# A nanobody against glucosamine-phosphate N-acetyltransferase

Target, glucosamine-phosphate N-acetyltransferase from Rhabditida: MPVSLFDEILLPINIKAPEGFCLRALRDNDFGYLELLKQLTSVGHVTKNDFEQRFLSMKKANSYYVVVLEHIQTAKIVGAATLVIEFKFIHGAGSRGRVEDVVVDESMRGQKLGVLLNRVLVDMAKTIGVYKLSLECKTELKPFYNKFGYSENLHFMVQRFDEPQSVLLD

Starting nanobody (VHH): QVQLQESGGGLVQPGGSLRLSCIASGRTDLISSMGWFRQVPGKERTFVSGINLESGRTYYVNSVKGRFTISRDRAKNTVYLQMNSLKPEDTAVYYCAATEEGSPIYYWGQGTQVTVSS

Predicted structure:
């Protein structure tokens, strides 16, 4: 039986996927998620066993909420977004959320699936009870994320260590 | 396949307490998580608290943290919501909900009214 990454009672009840799509948690047999991620960035060589082990690690950590959109007719994963929960001592031992790895399959773009995924993650973050939700994005995407209640506040600073640098091509 | 029956609602003064119960029957082997939602007339039903039946992990919306406690009795297929320090804004119909592993919420109870007024 497939295992869900997180408790789906956390999925919003008032945000519905369009007809023909299923909004759900990532499952431990969703190897097609790796193919979708290749449209976002470099995935490299990830075996089914690598996927399964990382899935188990994420589930055990209880801080990773990968939401997927399945296209029912083809059974393909055509959209995904990740909510990461970070536990803090500040804000009354509160939690913050981060949005990562938002991607919609090229063949399904123009159907506002990215809008749907972002609304879902904002709702889930409120349900989990974070004191803030943040992400980083390219300058041209700021108006897109403003729709969901984000505002520009700080700068993203990055340092890369000893991994081959990927050239992200748009 | 799964029926949910709530109980324990009622009228209480601000600062008071109530304990809600939800008993699951039928194919309870399918249920992975249970929880509580509430609805004020004219508004959407919203999440209050949830619990994973196997791990016991709990979730709370910020407005009830520290005041409400969800718990489970696995032997009785029952979850409880202990509601303390009740406020008028907690007035709502409370619904029990259950999910199957790998699926969105599929099962709802009929609801129980909680009224907090002086």

The site centres on a short helical stretch near the target's N terminus, where Ile9, Leu10 and nearby Ile13 form a hydrophobic patch beside the acidic Asp7 and Glu8. Target Ser4, Asn14, Arg27, Asn62 and Thr127 lie around it. In the starting design, the nanobody covers the patch with framework residues such as Phe37 and Trp108, together with its binding loops (CDRs). CDR2 hydrogen-bonds to target Asp7, and CDR3 to target Ser4, Glu8 and Arg27.

All structures and binding outcomes here come from computation, and none has been measured. Residues are numbered sequentially along each chain, with no antibody numbering scheme. Every edit is made in the binder, on the running best.

## The loops facing target Asp7, Glu8 and Ile9

Trial 1 changes glutamate 100 to aspartate in CDR3, and the variant ranks lower in the prediction than the starting design. Either acid only grazes target Glu8, but the backbone hydrogen bond from binder Ser103 to Glu8 disappears. The shorter side chain may therefore act indirectly, by altering how the loop sits.

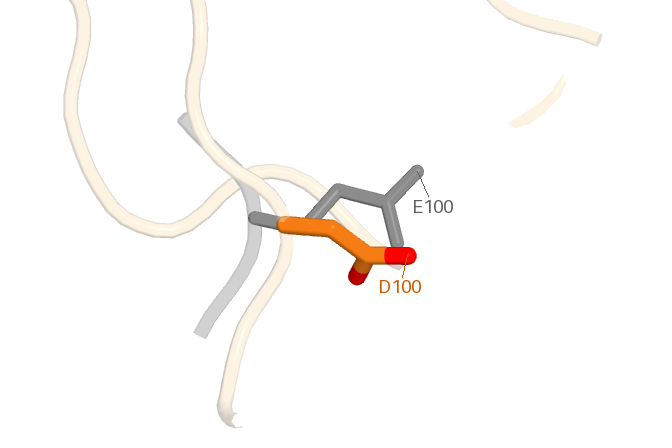
Glutamate 100 to aspartate, with no target residue near enough to draw; close-ups show the old side chain in gray, the new one in orange and target residues in blue. Dashes in these pictures mark polar contacts in a single prediction; the text counts only contacts that most of the models share.

Trial 2 combines serine 33 to histidine in CDR1 with tyrosine 59 to tryptophan in CDR2. It underperforms badly in silico. Beforehand, Ser33 rests against target Ile9, while Tyr59 hydrogen-bonds to Asp7 and lies against Asp7 and Leu10. The variant has no reliable placement, so its contacts are unknown. Both edits add bulk and tryptophan lacks the tyrosine hydroxyl, but their effects cannot be separated here.

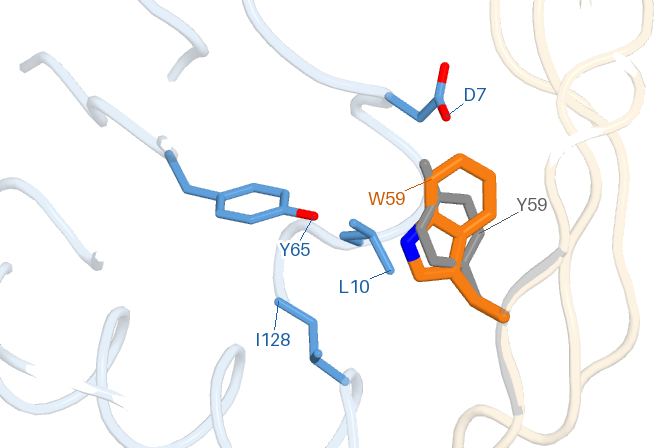
Tyrosine 59 to tryptophan, with the variant overlaid on the earlier design's pose, beside target Asp7, Leu10, Tyr65 and Ile128.

Trial 3, glycine 50 to isoleucine in CDR2, is expected to give a much weaker binder. Gly50 is only just within reach of target Ile9, and with isoleucine the complex cannot be modelled with confidence. Although the chemistry suits a hydrophobic neighbour, a branched side chain probably takes up room that Ile9 or the surrounding binder residues need.

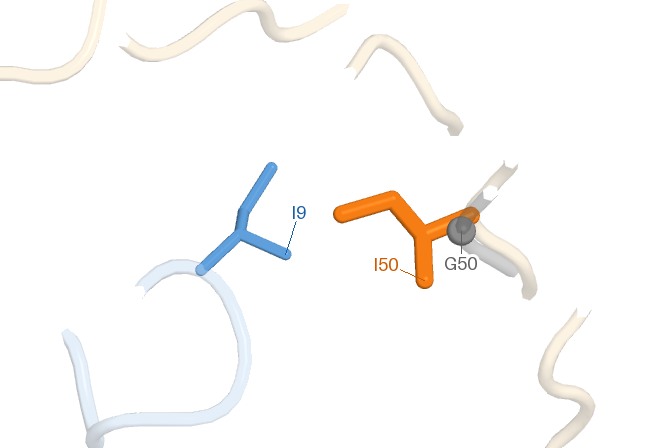
Glycine 50 to isoleucine, next to target Ile9.

## The CDR2 edge and the CDR3 face

Trial 4 makes two edits, arginine 57 to lysine in CDR2 and alanine 97 to glycine in CDR3, and comes out ahead in the prediction. Arg57 hydrogen-bonds to target Asn62 and Tyr65, whereas Lys57 merely brushes Asn62. Position 97 has only a marginal contact with target Ile9 in either form, and binder Glu101 loses its hydrogen bond to the backbone of target Ser4. These contacts do not explain the gain, and neither edit can be credited alone. Both are carried forward in the new running best.

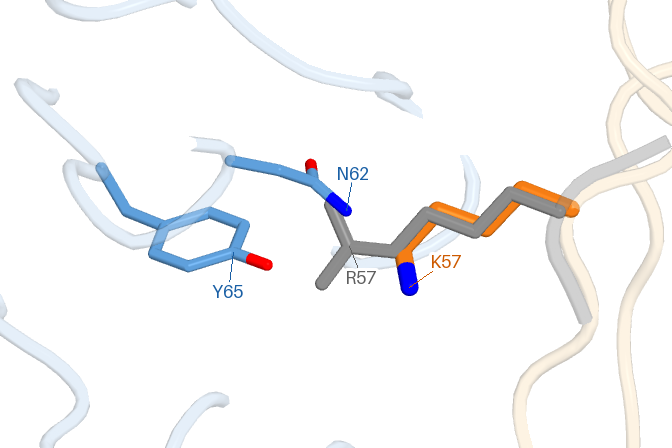
Arginine 57 to lysine, beside target Asn62 and Tyr65.

Trial 5 pairs serine 33 to histidine with tyrosine 106 to arginine in CDR3, and the result is expected to be a weaker binder than the running best. His33 keeps the contact with target Ile9 and adds a hydrogen bond to Asp7. Tyr106 lies against target Ile9 and Ile13, but Arg106 finds no lasting partner. Binder Phe47 gains contact with Ile9 as Thr99 loses it, and the Gly102 backbone bonds to target Glu8. The new hydrogen bonds may not make up for the rearranged packing, though either edit could be responsible.

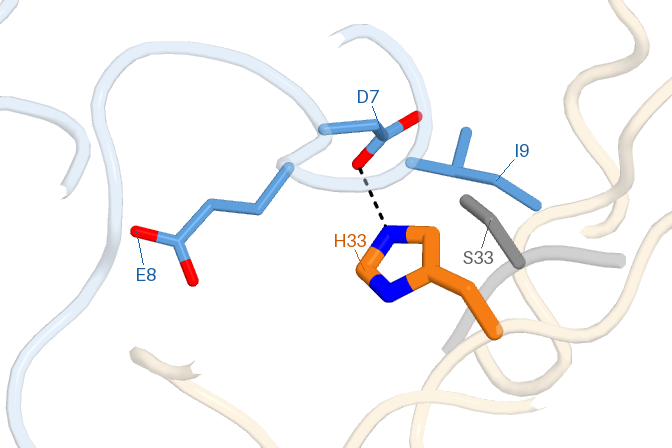
Serine 33 to histidine, facing target Asp7, Glu8 and Ile9.

In trial 6, glycine 102 to alanine in CDR3 comes out behind in the prediction. The backbone hydrogen bond to target Arg27 survives, the new methyl group touches Arg27, and binder Glu101 regains its bond to the Ser4 backbone. The contacts thus give no reason for the decline. One possibility is that the loop prefers a backbone shape more accessible to glycine.

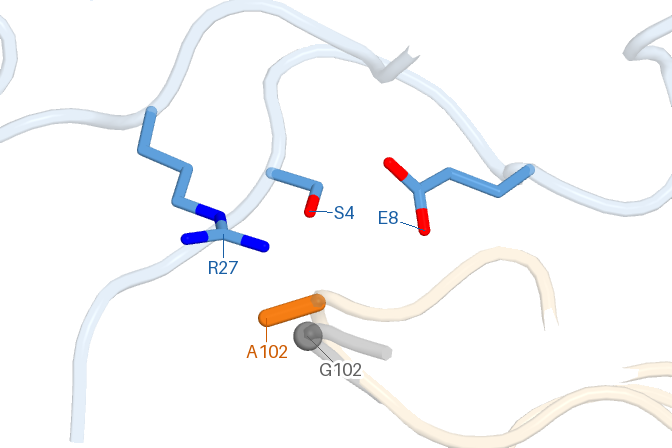
Glycine 102 to alanine, near target Ser4, Glu8 and Arg27.

Trial 7 changes tyrosine 59 to proline and tyrosine 106 to serine, and the modelled complex ranks far lower. Pro59 still meets target Leu10 but loses both the hydrogen bond and the packing with Asp7, and binder Asn52 stops packing against Asp7 too. Ser106 holds no contact with the target. Binder Ser33 picks up a hydrogen bond to Asp7, while Phe47 reaches Leu10 and Ile105 reaches Ile9. The looser hold on Asp7 is a plausible cause, as is proline's constraint on the backbone, but neither edit is isolated.

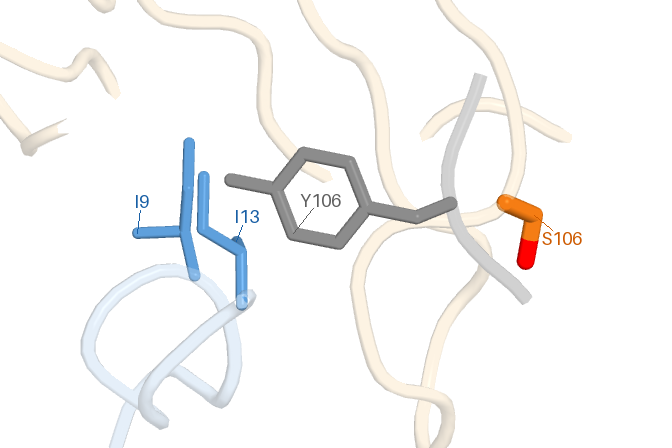
Tyrosine 106 to serine, opposite target Ile9 and Ile13.

## CDR1 opposite target Asp7 and Ile9

Trial 8 tests serine 33 to histidine alone, which underperforms the running best in silico. As in trial 5, the histidine hydrogen-bonds to target Asp7 and lies against Asp7 and Ile9, while binder Thr99 loses Ile9. Binder Glu101 and Gly102 gain hydrogen bonds to target Ser4 and Glu8, respectively. The ring seems to disturb the fit around Ile9. Since histidine is unfavourable by itself, trial 5 cannot be read as evidence against Arg106.

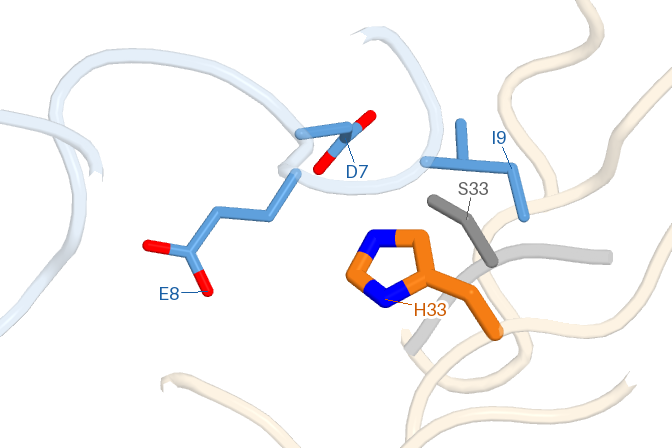
Serine 33 to histidine, with target Asp7, Glu8 and Ile9.

With serine 33 to glutamate, in trial 9, the design falls far behind in the prediction. Glu33 retains contact with target Ile9 but brings a negative charge close to Asp7. Repulsion between the acids probably adds to the cost of a larger side chain, despite new contacts from binder Phe47 to Ile9 and from Pro104 to target Cys22.

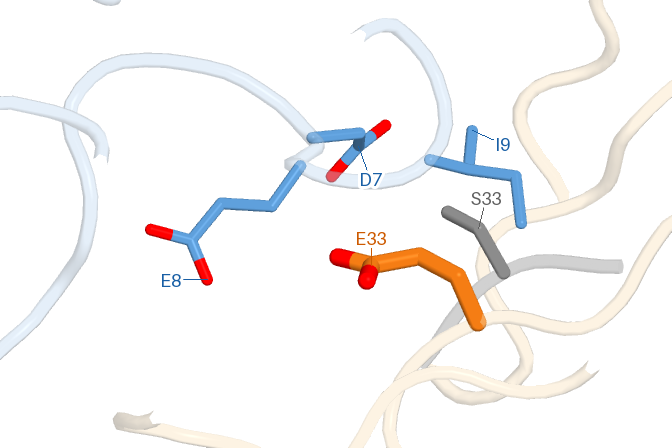
Serine 33 to glutamate, beside target Asp7, Glu8 and Ile9.

Trial 10 joins serine 33 to alanine with serine 103 to valine in CDR3, and a weaker binder is expected. Ala33 meets target Ile9 as serine does, and Val103, like Ser103, only skims Glu8 and Arg27. Binder Glu101 bonds to the target Ser4 backbone, and Pro104 reaches Cys22. Both edits remove a hydroxyl near charged target residues, which may matter, but the contacts show no clear cause.

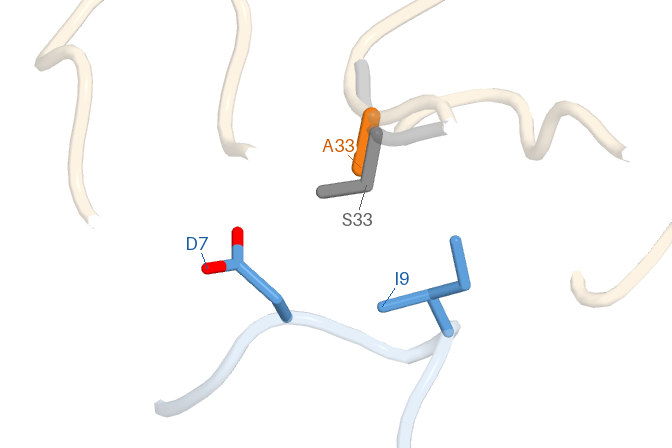
Serine 33 to alanine, near target Asp7 and Ile9.

## The hydrophobic patch and its polar rim

Trial 11 changes tyrosine 106 to lysine, and the variant outperforms the running best in silico. The tyrosine's contacts with target Ile9 and Ile13 are lost, and lysine makes no persistent contact in their place. Elsewhere in CDR3, Glu101 hydrogen-bonds to target Ser4, Pro104 settles against Leu11, and the Gly102 backbone switches its bond from Arg27 to Glu8. Binder Asn62 no longer packs against target Gly129. The benefit may come from a reseating of CDR3, although similar bonds to Ser4 and Glu8 do not rescue trial 8. Arginine and serine appear here only alongside other edits, so it is unclear whether lysine itself is needed. Lys106 joins Lys57 and Gly97 in the running best.

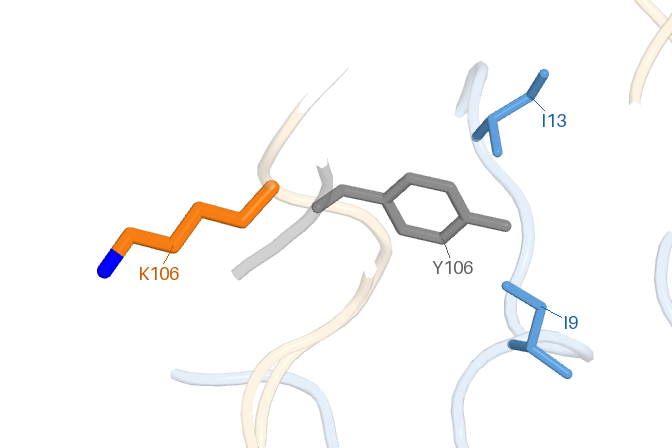
Tyrosine 106 to lysine, opposite target Ile9 and Ile13.

Trial 12 combines serine 33 to tyrosine with lysine 57 to glutamate and ranks far lower in the prediction. In the running best, Ser33 contacts target Ile9, and Lys57 lightly touches target Asp7 and Asn62. No trustworthy arrangement emerges for the variant. Crowding at position 33, a new negative charge near Asp7, or both could account for this.

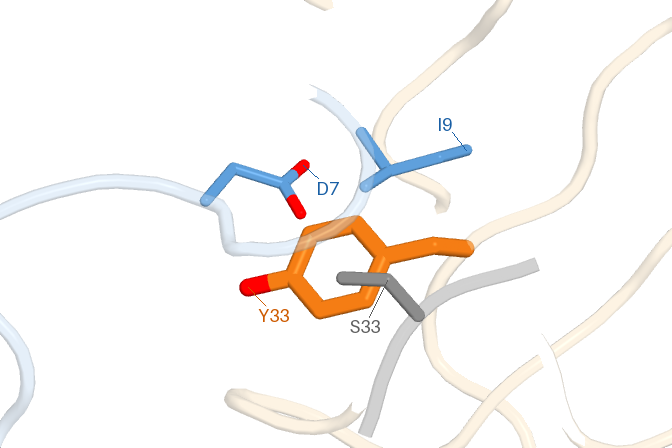
Serine 33 to tyrosine, with target Asp7 and Ile9.

The edits in trial 13 are asparagine 52 to tyrosine in CDR2 and glutamate 101 to serine in CDR3. Together they are expected to give a far weaker binder. Asn52 hydrogen-bonds to target Asp7 and Glu101 to target Ser4, but the variant's position is too uncertain to assign contacts. A bulky ring may not fit where the amide sits, and serine may be too short to reach Ser4.

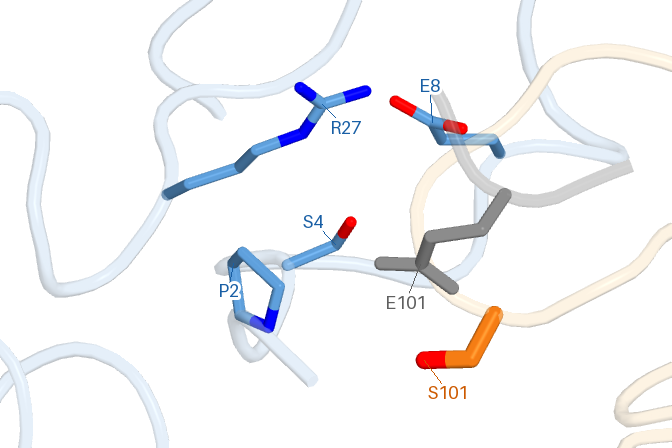
Glutamate 101 to serine, among target Pro2, Ser4, Glu8 and Arg27.

Trial 14, tyrosine 59 to lysine plus proline 104 to leucine in CDR3, underperforms by a wide margin in silico. The edits remove the tyrosine that spans target Asp7 and Leu10 and the proline that rests on Leu11 and Leu23, and the modelled complex becomes unreliable. Lysine could in principle pair with Asp7, but it offers no flat ring to Leu10. Leucine remains hydrophobic but gives up proline's rigidity. Either loss could contribute.

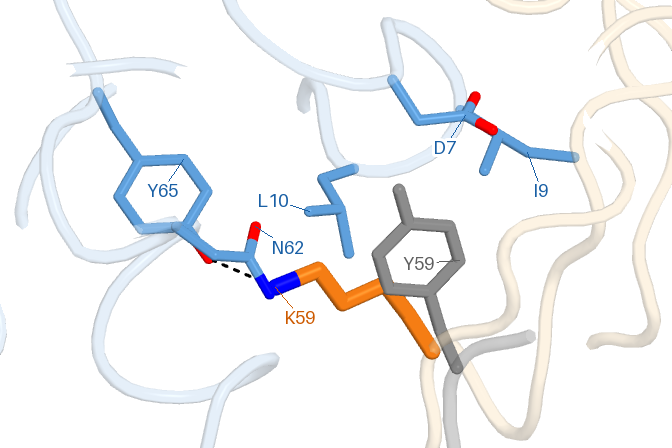
Tyrosine 59 to lysine, near target Asp7, Ile9, Leu10, Asn62 and Tyr65.

Trial 15 changes serine 33 to tyrosine and tyrosine 59 to phenylalanine, and comes out far behind in the prediction. Phe59 lies against target Asp7, Ile9 and Leu10 but has no hydroxyl to bond to Asp7. Tyr33 keeps contact with Ile9 and hydrogen-bonds to Asp7 and the Glu8 backbone, while binder Lys57 forms a salt bridge with Asp7. However, binder Phe37 and Thr99 lose Ile9, and Asn52 stops packing against Asp7. As with histidine, a ring at position 33 may displace existing packing, though the missing hydroxyl at 59 could share the blame.

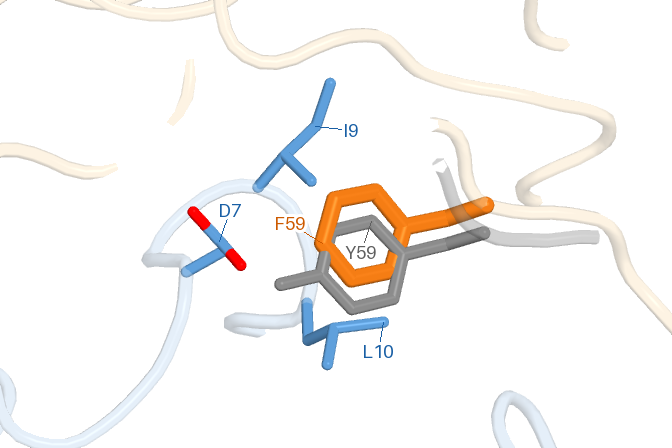
Tyrosine 59 to phenylalanine, against target Asp7, Ile9 and Leu10.

## The complete interface

The best design overall is that of trial 11, carrying arginine 57 to lysine, alanine 97 to glycine and tyrosine 106 to lysine. It is expected to be a much stronger binder than the starting nanobody, and its interface is modelled with confidence.

Final nanobody: QVQLQESGGGLVQPGGSLRLSCIASGRTDLISSMGWFRQVPGKERTFVSGINLESGKTYYVNSVKGRFTISRDRAKNTVYLQMNSLKPEDTAVYYCGATEEGSPIKYWGQGTQVTVSS

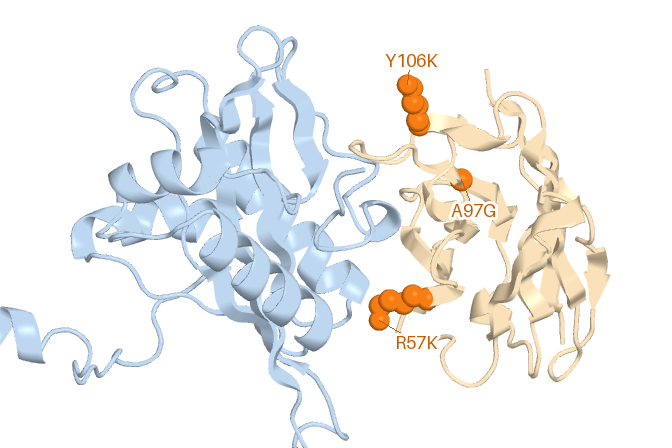
The whole final complex, with the target in pale blue, the binder in pale orange and side chains that differ from the start as orange spheres.

The predictions favor a binder that covers the target's hydrophobic patch without crowding it. Binder Phe37 and Ile105 lie against target Ile9 and Ile13, with Ser33 and Thr99 also on Ile9, and Trp108 and Arg45 on Ile13. Binder Phe47 meets target Leu10 and Thr127, and Pro104 meets Leu11 and Leu23. Close to Ile9, small residues are favored: serine at 33 and glycine at 50.

At the rim, the favored design answers target Asp7 with the amide of Asn52 and the hydroxyl of Tyr59, whose ring also covers Leu10. Binder Glu101 bonds to target Ser4, and the backbones of Gly102 and Ser103 bond to Glu8. In the framework, Glu44 and the Arg45 backbone hold target Asn14, while binder Asn62 bonds to the Gly129 backbone. Lysine suits positions 57 and 106 despite little direct contact, though the evidence for Lys57 is shared with Gly97.

The predictions argue against bulk at 33 or 50, an acid close to target Asp7, and even modest changes to Glu100 or Gly102. Every replacement of Tyr59 also fares poorly, although always with a second edit. Added hydrogen bonds are a poor guide at this site, since several lower-ranked designs gain them while losing packing around Ile9.